The target was a transcriptional regulator of the CarD family.

Target sequence: MFKVGDKVVYPMQGIGIVQRIEEKLFCGTKRKYCIIQMLKNSLEIMIPIDRIAKSRLRMINDINTLEDILNHIQDTSDPEELNLPSKERYEINLNKIKSGLLEDSLDVFYNLTLINKMKALNSTEKQILNTAQNFLIDEIRVIKDISENEATKILKSSIS

Starting binder sequence: QNSSYSGMGGYRILVPFKDEPEVKDASKGLGPGPFVLLILDKNDRVLKMYAVDSVKAADKIAKKVVKELMKEENQ

Structure prediction before any mutation:
């Protein structure tokens, strides 16, 4: 159960902080909502409490879990994905990003970075690489309480 | 004190799912997208409602609309 002050990841949308849990009359219906203030903009997402279990909303990772994920990416990544046709690879990577899991976003970032060193990515793959990179940088900087520049250096060093 | 509702320029900005029962009828005809952007006044009255496909898209629209609303208040 999430509580006020929890730092959470909303898959595909970014990181927020649970600001309030409140009962709200909205469009004639009284319902209890979790209100999440997004970190990179002024928006609040409101999610009915009874819908949270169906969502992929999650707590940010703790620092030990982050370090384990970063340290093992080169050992856990499937090298056969590098040989897939670009359309199939895109669909796999998109599904990984949609999961909202840090390890899945890192796998996408790692694999597409390797491919990009061998040949230029197409525009669609550059977009998903950039999306994965931005989600990773944001979670790293919040977990470690560091700048985006420092988080970027950590991310890039983890795959070097 | 009133900062508990300060989303953007004194307006509260909420992004519920479009298919939730309480917004489903009100959001008919707004177009595609899984979310609804709500721009509320300080009394939680809905001033504007938009279908959006992401929080990023909602942020862009909200910035435009709040800017227009603030111009109208200054006139």
């Amino acid at each position: 159960m999430f509580k006020v002050g929890d730092k959470v990841v909303y898959p595909m949308q970014g990181i927020g902080i649970v600001q309030r849990i409140e009962e709200k009359l909205f469009c004639g219906t009284k319902r209890k909502y979790c209100i999440i203030q997004m970190l990179k903009n002024s928006l609040e997402i409101m999610i009915p409490i009874d819908r949270i279990a169906k969502s992929r909303l999650r707590m940010i990772n703790d620092i030990n879990t982050l370090e384990d994920i970063l340290n093992h990416i080169q050992d856990t990544s499937d090298p056969e994905e590098l040989n897939l046709p670009s359309k199939e690879r895109y669909e796999i990577n998109l599904n990984k990003i949609k999961s909202g899991l840090l390890e899945d976003s890192l796998d996408v970032f790692y694999n597409l970075t390797l491919i990009n060193k061998m040949k230029a990515l197409n525009s669609t793959e550059k977009q998903i690489l950039n999306t994965a990179q931005n989600f990773l940088i944001d979670e790293i900087r919040v977990i470690k309480d560091i700048s985006e520049n420092e988080a970027t250096k950590i991310l890039k060093s983890s795959i070097s | 004190q009133n900062s508990s509702y300060s989303g953007m320029g004194g307006y509260r900005i909420l992004v519920p799912f479009k298919d939730e029962p309480e917004v489903k009828d009100a959001s008919k005809g707004l177009g595609p997208g899984p979310f609804v952007l709500l721009i509320l006044d300080k009394n939680d009255r809905v001033l504007k409602m938009y279908a959006v496909d992401s929080v990023k898209a909602a942020d862009k629209i909200a910035k435009k609309v709040v800017k227009e609303l603030m111009k109208e208040e200054n006139q």

All structures and effects on binding described here were computed, and none was measured in an experiment.

We begin with the binder replacement E20D, which ranked far worse than the starting design. From its loop, E20 had formed salt bridges with target R31 and R51 and rested against target P48. Aspartate keeps the charge but is one carbon shorter, so perhaps it could not span both arginines. The mutant could not be placed reliably on the target, and the start remained the working design.

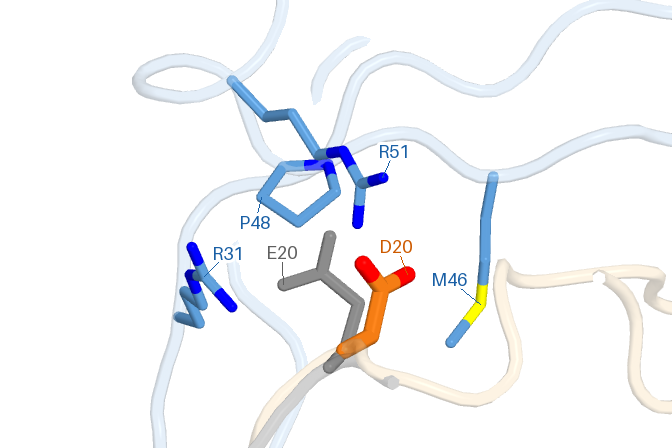
E20D laid onto the earlier pose, with the old side chain in gray, the new in orange, and target R31, P48 and R51 in blue. Each close-up shows one of several predicted models, with close polar atoms joined by dashes; the text goes by what most predictions agree on, which may be fewer bonds.

The next mutant combined L14D with V46Y, and it too ranked far worse. L14, in the binder's first strand, had lain against target E44 and M46, while loop residue V46 only grazed target F26. An acid beside the target's glutamate and methionine was a plausible culprit, but the new pose was uncertain and neither replacement was tried alone.

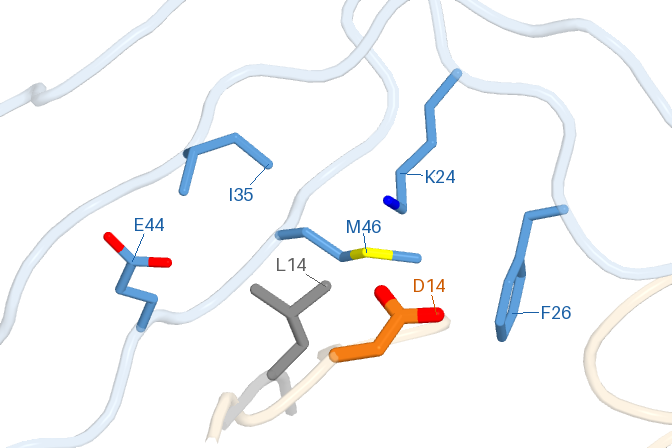
L14D overlaid on the earlier pose, near target F26, E44 and M46.

Pairing P16I with E20D gave a mutant that ranked better. In the first strand, I16 kept the proline's contact with target M46 and also reached target Y33. D20 held the salt bridge to target R31, gave up P48 and R51, and settled against Y33 with a hydrogen bond. Binder V15 gained a backbone hydrogen bond to target M46, and binder V55 met target L43. Meanwhile binder E22 lost its bonds to target R31 and Y33, and binder V23 left target F26.

Since E20D alone had done so poorly, P16I made the difference in this background. Unlike proline, isoleucine fits readily into an extended strand, which may have improved the pairing with the target. Both replacements entered the working design.

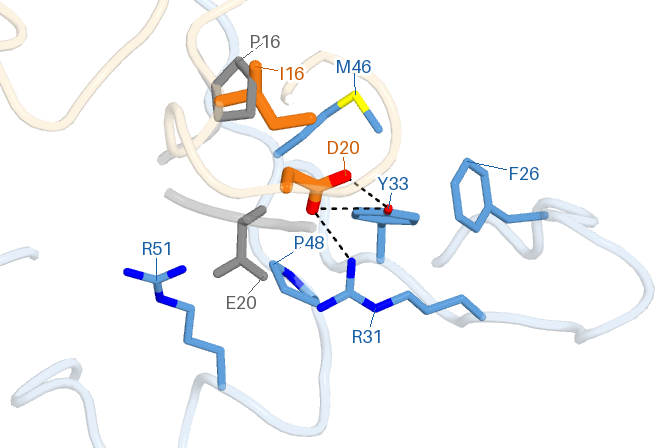
P16I and E20D with target R31, Y33, M46 and R51.

With Q1M and K56E, the ranking stayed about the same. At the binder's tip, Q1 had no lasting contact, and M1 only brushed target E22. Helix position 56 skimmed target Q13 with either charge, suggesting that its charge mattered little. A hydrogen bond appeared between binder S6 and target Q37 without evident benefit, and neither replacement was kept.

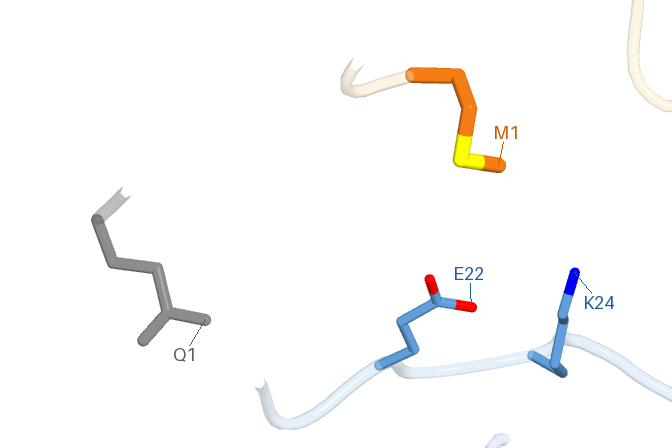
Q1M near target E22 and K24, with the old binder laid onto the new pose.

I13Y together with P21D ranked far worse. Binder I13 had paired its backbone with target E44 and set its side chain against target L43, while loop residue P21 had leaned on target R31. Tyrosine may have been too bulky, or losing proline may have loosened the loop. There was no dependable pose to decide between these readings.

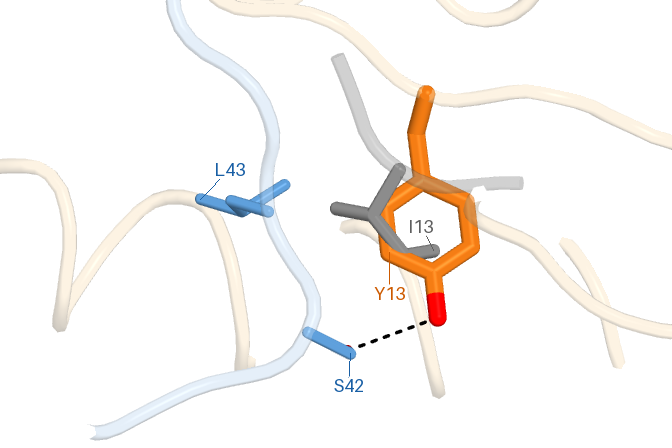
I13Y beside target S42 and L43.

Then came D19Q with D59R, which also ranked far worse. D19, in a binder loop, had made a salt bridge with target R51, and D59, in the helix, had touched target N41. The pair removed negative charge at both sites and put a long, positive side chain on the helix. Either change could have contributed, and the new contacts could not be read with confidence.

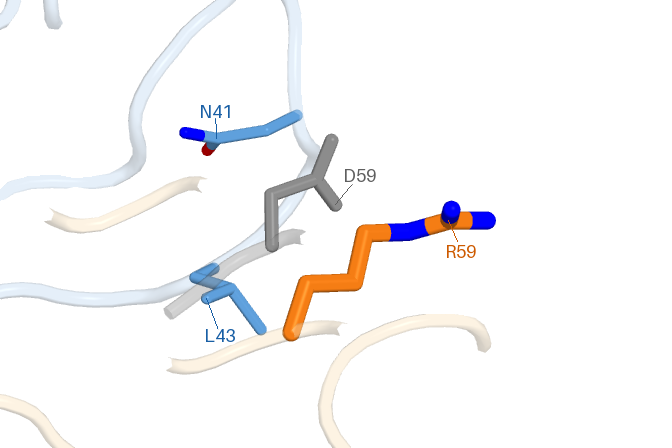
D59R beside target N41 and L43.

On its own, D59K ranked far worse as well. Changing the binder residue next to target N41 was thus enough to leave the pose uncertain. As with arginine, a long, positive side chain may have fitted poorly where a short acid had sat, possibly because target K40 lay nearby. D59 stayed.

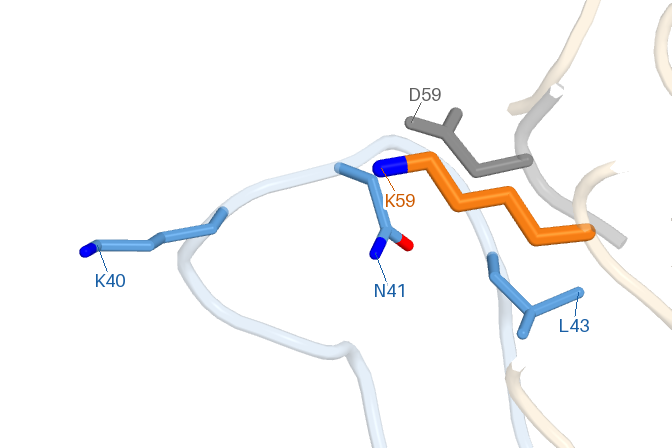
D59K with target K40, N41 and L43.

The mutant carrying Q1N and E22D ranked far worse. In the working design, binder Q1 had no stable partner, and binder E22 made only glancing contact from its loop with target K24, F26 and Y33. The mutant had no trustworthy placement, and those faint contacts did not explain so large a drop.

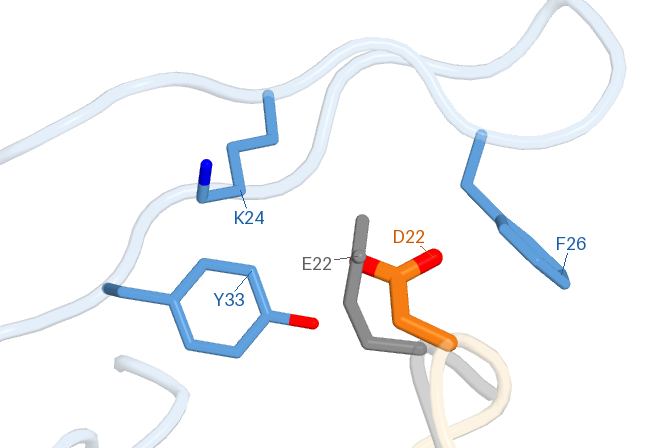
Binder E22D overlaid on the earlier pose, near target K24, F26 and Y33.

Reversing a charge with R12E made the design rank far worse. From the binder's first strand, R12 had formed salt bridges with target E22 and E44, despite the like charge of target R20 nearby. No clear pose emerged, but glutamate would presumably have turned those attractions into repulsions, outweighing anything gained from R20.

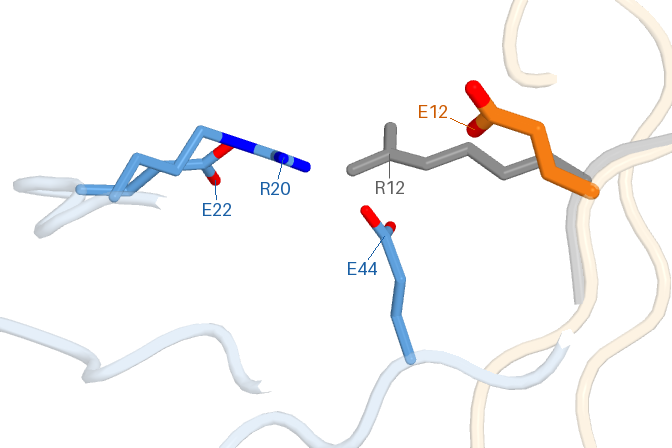
R12E overlaid on the earlier pose, among target R20, E22 and E44.

In the binder's helix, K56M and A58L were tried together and ranked far worse. K56 had scarcely reached target Q13, and A58 had scarcely reached target L43. Position 56 had already tolerated glutamate, so crowding by the larger leucine at 58 was a reasonable suspicion. With paired replacements and an unresolved pose, it went unconfirmed.

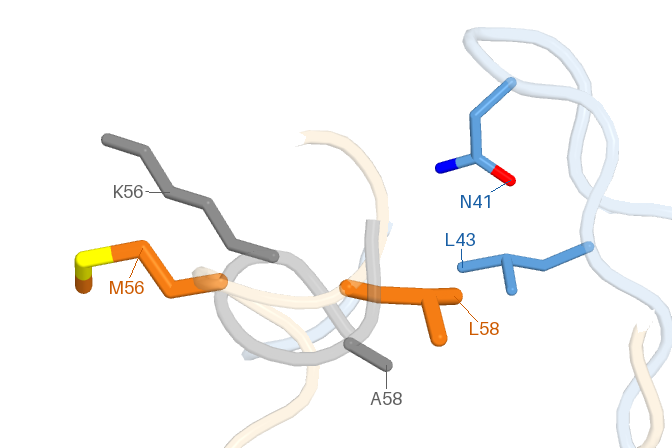
K56M and A58L overlaid on the earlier pose, near target N41 and L43.

Y5Q with F17I ranked worse. Binder Y5 had rested on target E44, whereas Q5 made a backbone hydrogen bond to target S42. In the first strand, F17 had lain against target I47 and R51, while I17 kept I47 and traded R51 for Y10. Binder V15 gained contact with target I45, but binder D20 lost its hydrogen bond to target Y33. An aromatic ring can lie favorably against arginine, so its removal may have been part of the cost.

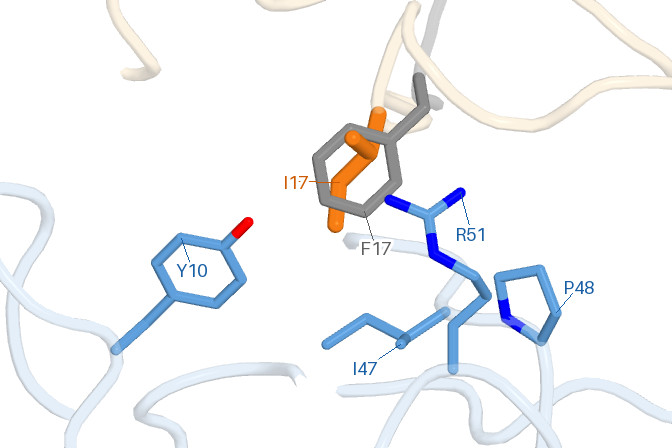
F17I among target Y10, I47, P48 and R51.

L14T plus F17P, both in the first strand, ranked far worse. They removed the side chains that had covered target E44 and M46 at one site and I47 and R51 at the other, and the binder's position became uncertain. Threonine offers less nonpolar surface than leucine, and proline can disrupt a strand, so both were plausible liabilities.

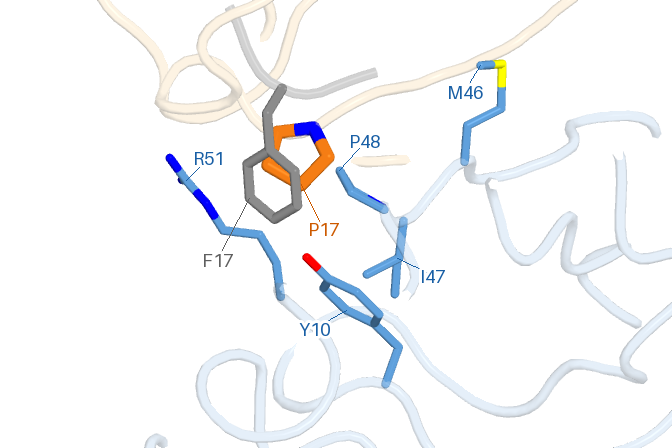
F17P with target Y10, M46, I47 and R51.

Next, F17R and S54H ranked worse. Loop residue S54 had been at the very edge of contact with target Q13, while the change at binder position 17 put a positive charge where a ring had met target I47 and R51. Repulsion from R51 was possible, though no reliable pose showed it.

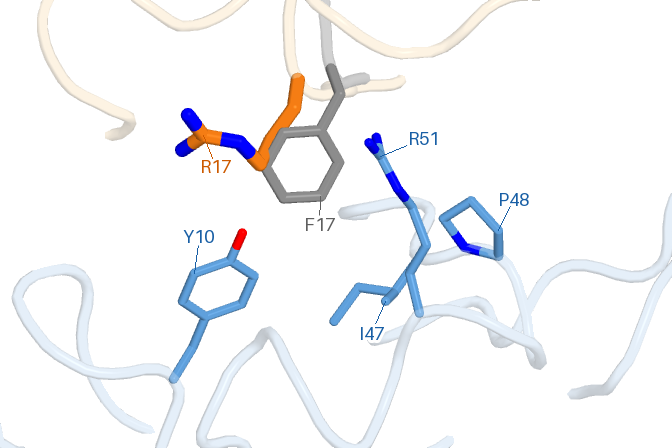
F17R near target Y10, I47 and R51.

When R12K was combined with F17A, the mutant ranked far worse. Lysine kept the charge that had faced target E22 and E44 but lacked arginine's broad hydrogen-bonding head, and alanine removed the ring that had met target I47 and R51. The pose was doubtful, and the effects could not be separated. The working design still carried only P16I and E20D.

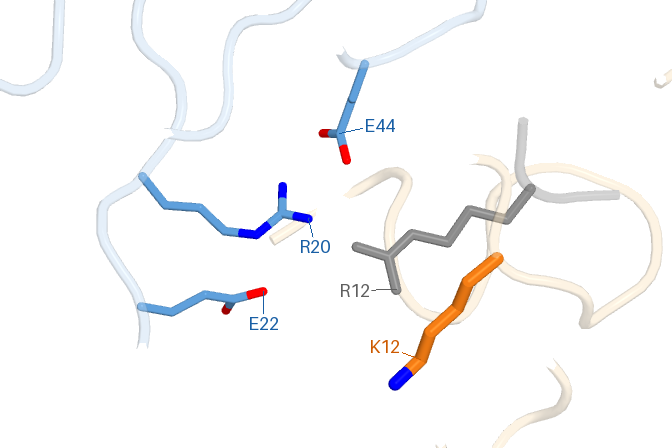
R12K among target R20, E22 and E44.

The single replacement F35I, in the binder's second strand, ranked better. F35 had touched target Y10, whereas I35 had no persistent target contact, and the binder shifted. Binder V15, I16 and F17 gained contacts with target I45, P48 and Q13, respectively. In exchange, binder F17 and D19 let go of target R51, and binder D20 lost its hydrogen bond to target Y33. The benefit seemed indirect, perhaps from a smaller side chain letting the first strand settle differently. F35I was carried forward.

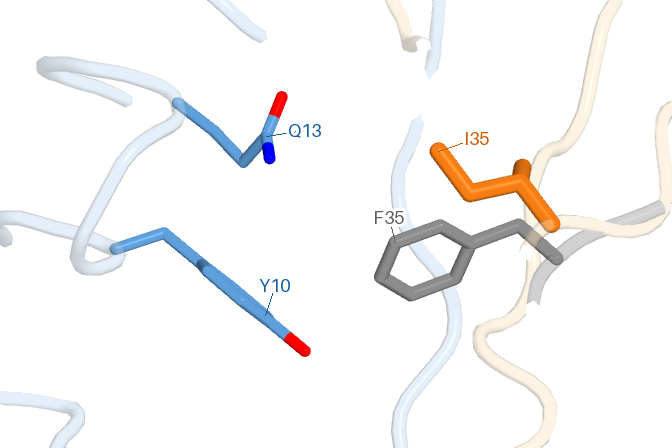
F35I with target Y10 and Q13.

On that background, Y5R and I13L ranked better, and both joined the working design. Binder R5 gave up the tyrosine's contact with target E44 and found no regular partner. L13 preserved the backbone hydrogen bond to target E44 and the contact with L43, and also reached S42. Leucine's shape may have suited that patch, although neither replacement could be credited separately.

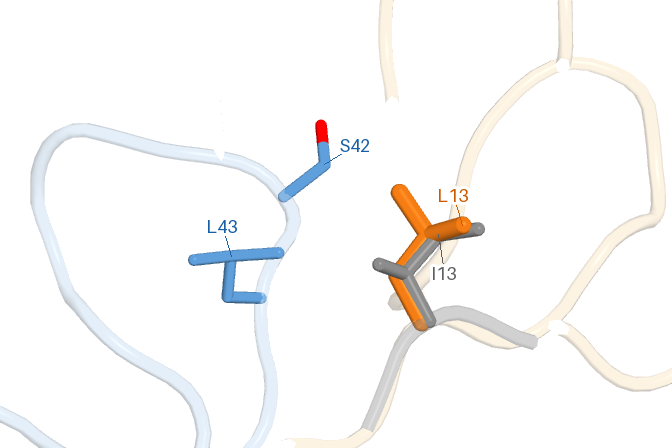
I13L beside target S42 and L43.

The reversal I35F left the ranking essentially unchanged. The restored ring lightly brushed target Y10 and Q13, and the pose moved again. Binder F17 and D19 recovered target R51, and binder D20 regained its hydrogen bond to target Y33. However, binder L14, I16 and F17 lost contact with target K24, Y33 and Y10, respectively. These trades apparently balanced, so isoleucine's earlier advantage seemed to depend on the rest of the sequence. The working design kept I35.

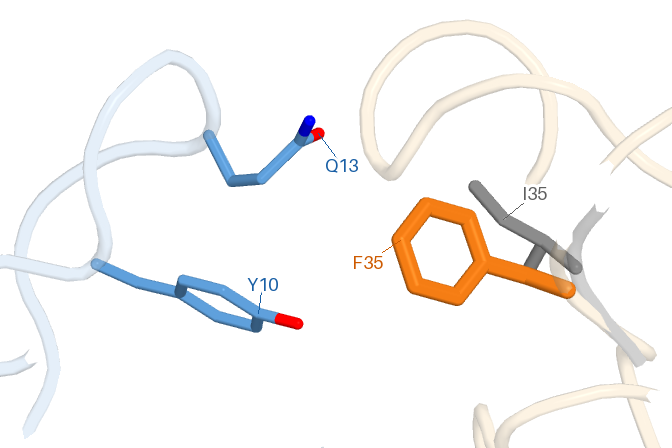
I35F with target Y10 and Q13.

Combining E22L with I35F produced a mutant that ranked better. Binder E22, which by then had a salt bridge to target R31 again, became a leucine lying against target K24 and Y33. F35 made only faint contact with target Y10 and Q13. The pose shifted much as before, returning binder F17 and D19 to target R51 with the same losses elsewhere, and binder S6 gained a hydrogen bond to target Q37.

Because I35F alone had been neutral, the gain pointed to E22L, at least alongside F35. Leucine probably suited the tyrosine ring and the nonpolar stem of the lysine. Both replacements were kept.

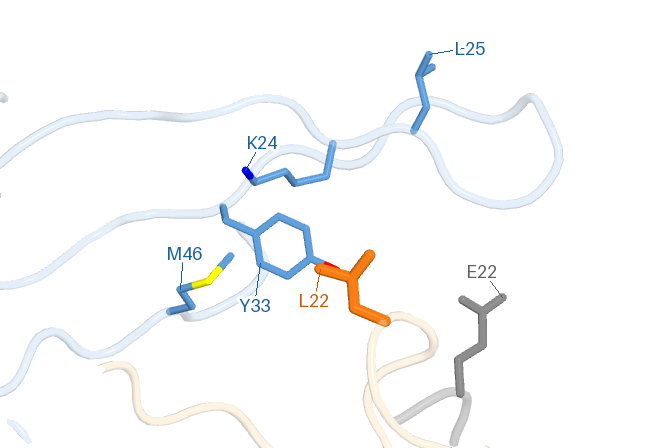
Binder E22L near target K24, Y33 and M46, with the old binder laid onto the new pose.

That mutant was the best overall. It ranked far better than the start, had a confidently predicted interface, and carried Y5R, I13L, P16I, E20D and E22L.

Final binder sequence: QNSSRSGMGGYRLLVIFKDDPLVKDASKGLGPGPFVLLILDKNDRVLKMYAVDSVKAADKIAKKVVKELMKEENQ

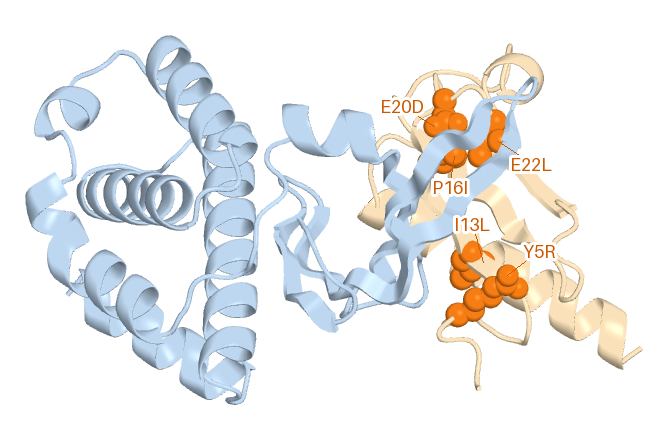
The whole final complex, with the target in pale blue, the binder in pale orange, and side chains that differ from the start as orange spheres.

So what did this target want from a binder? The predictions favored a strand whose backbone, at positions 13 and 15, paired with target E44 and M46. Its side chains were nonpolar, with binder L13 against target S42 and L43, binder V15 against target I45, and binder L14 and I16 over target M46. At one end, arginine at binder position 12 met target E22 and E44. At the other, phenylalanine at 17 met target R51, and every mutant that replaced it ranked lower, though always with a second replacement present.

In the following loop, the predictions favored acids at binder positions 19 and 20 for target R51 and R31, proline at 21 against target F26 and R31, and leucine at 22 against target K24 and Y33. From the helix, binder V55 and D59 met target Q13 and N41.

The clearest things to avoid, for predicted binding, were an acid at binder position 12, a long positive side chain at 59, and shortening the acid at 20 while proline remained at 16. Paired replacements also cautioned, less directly, against polar residues at 14 and extra bulk at 13 or 58.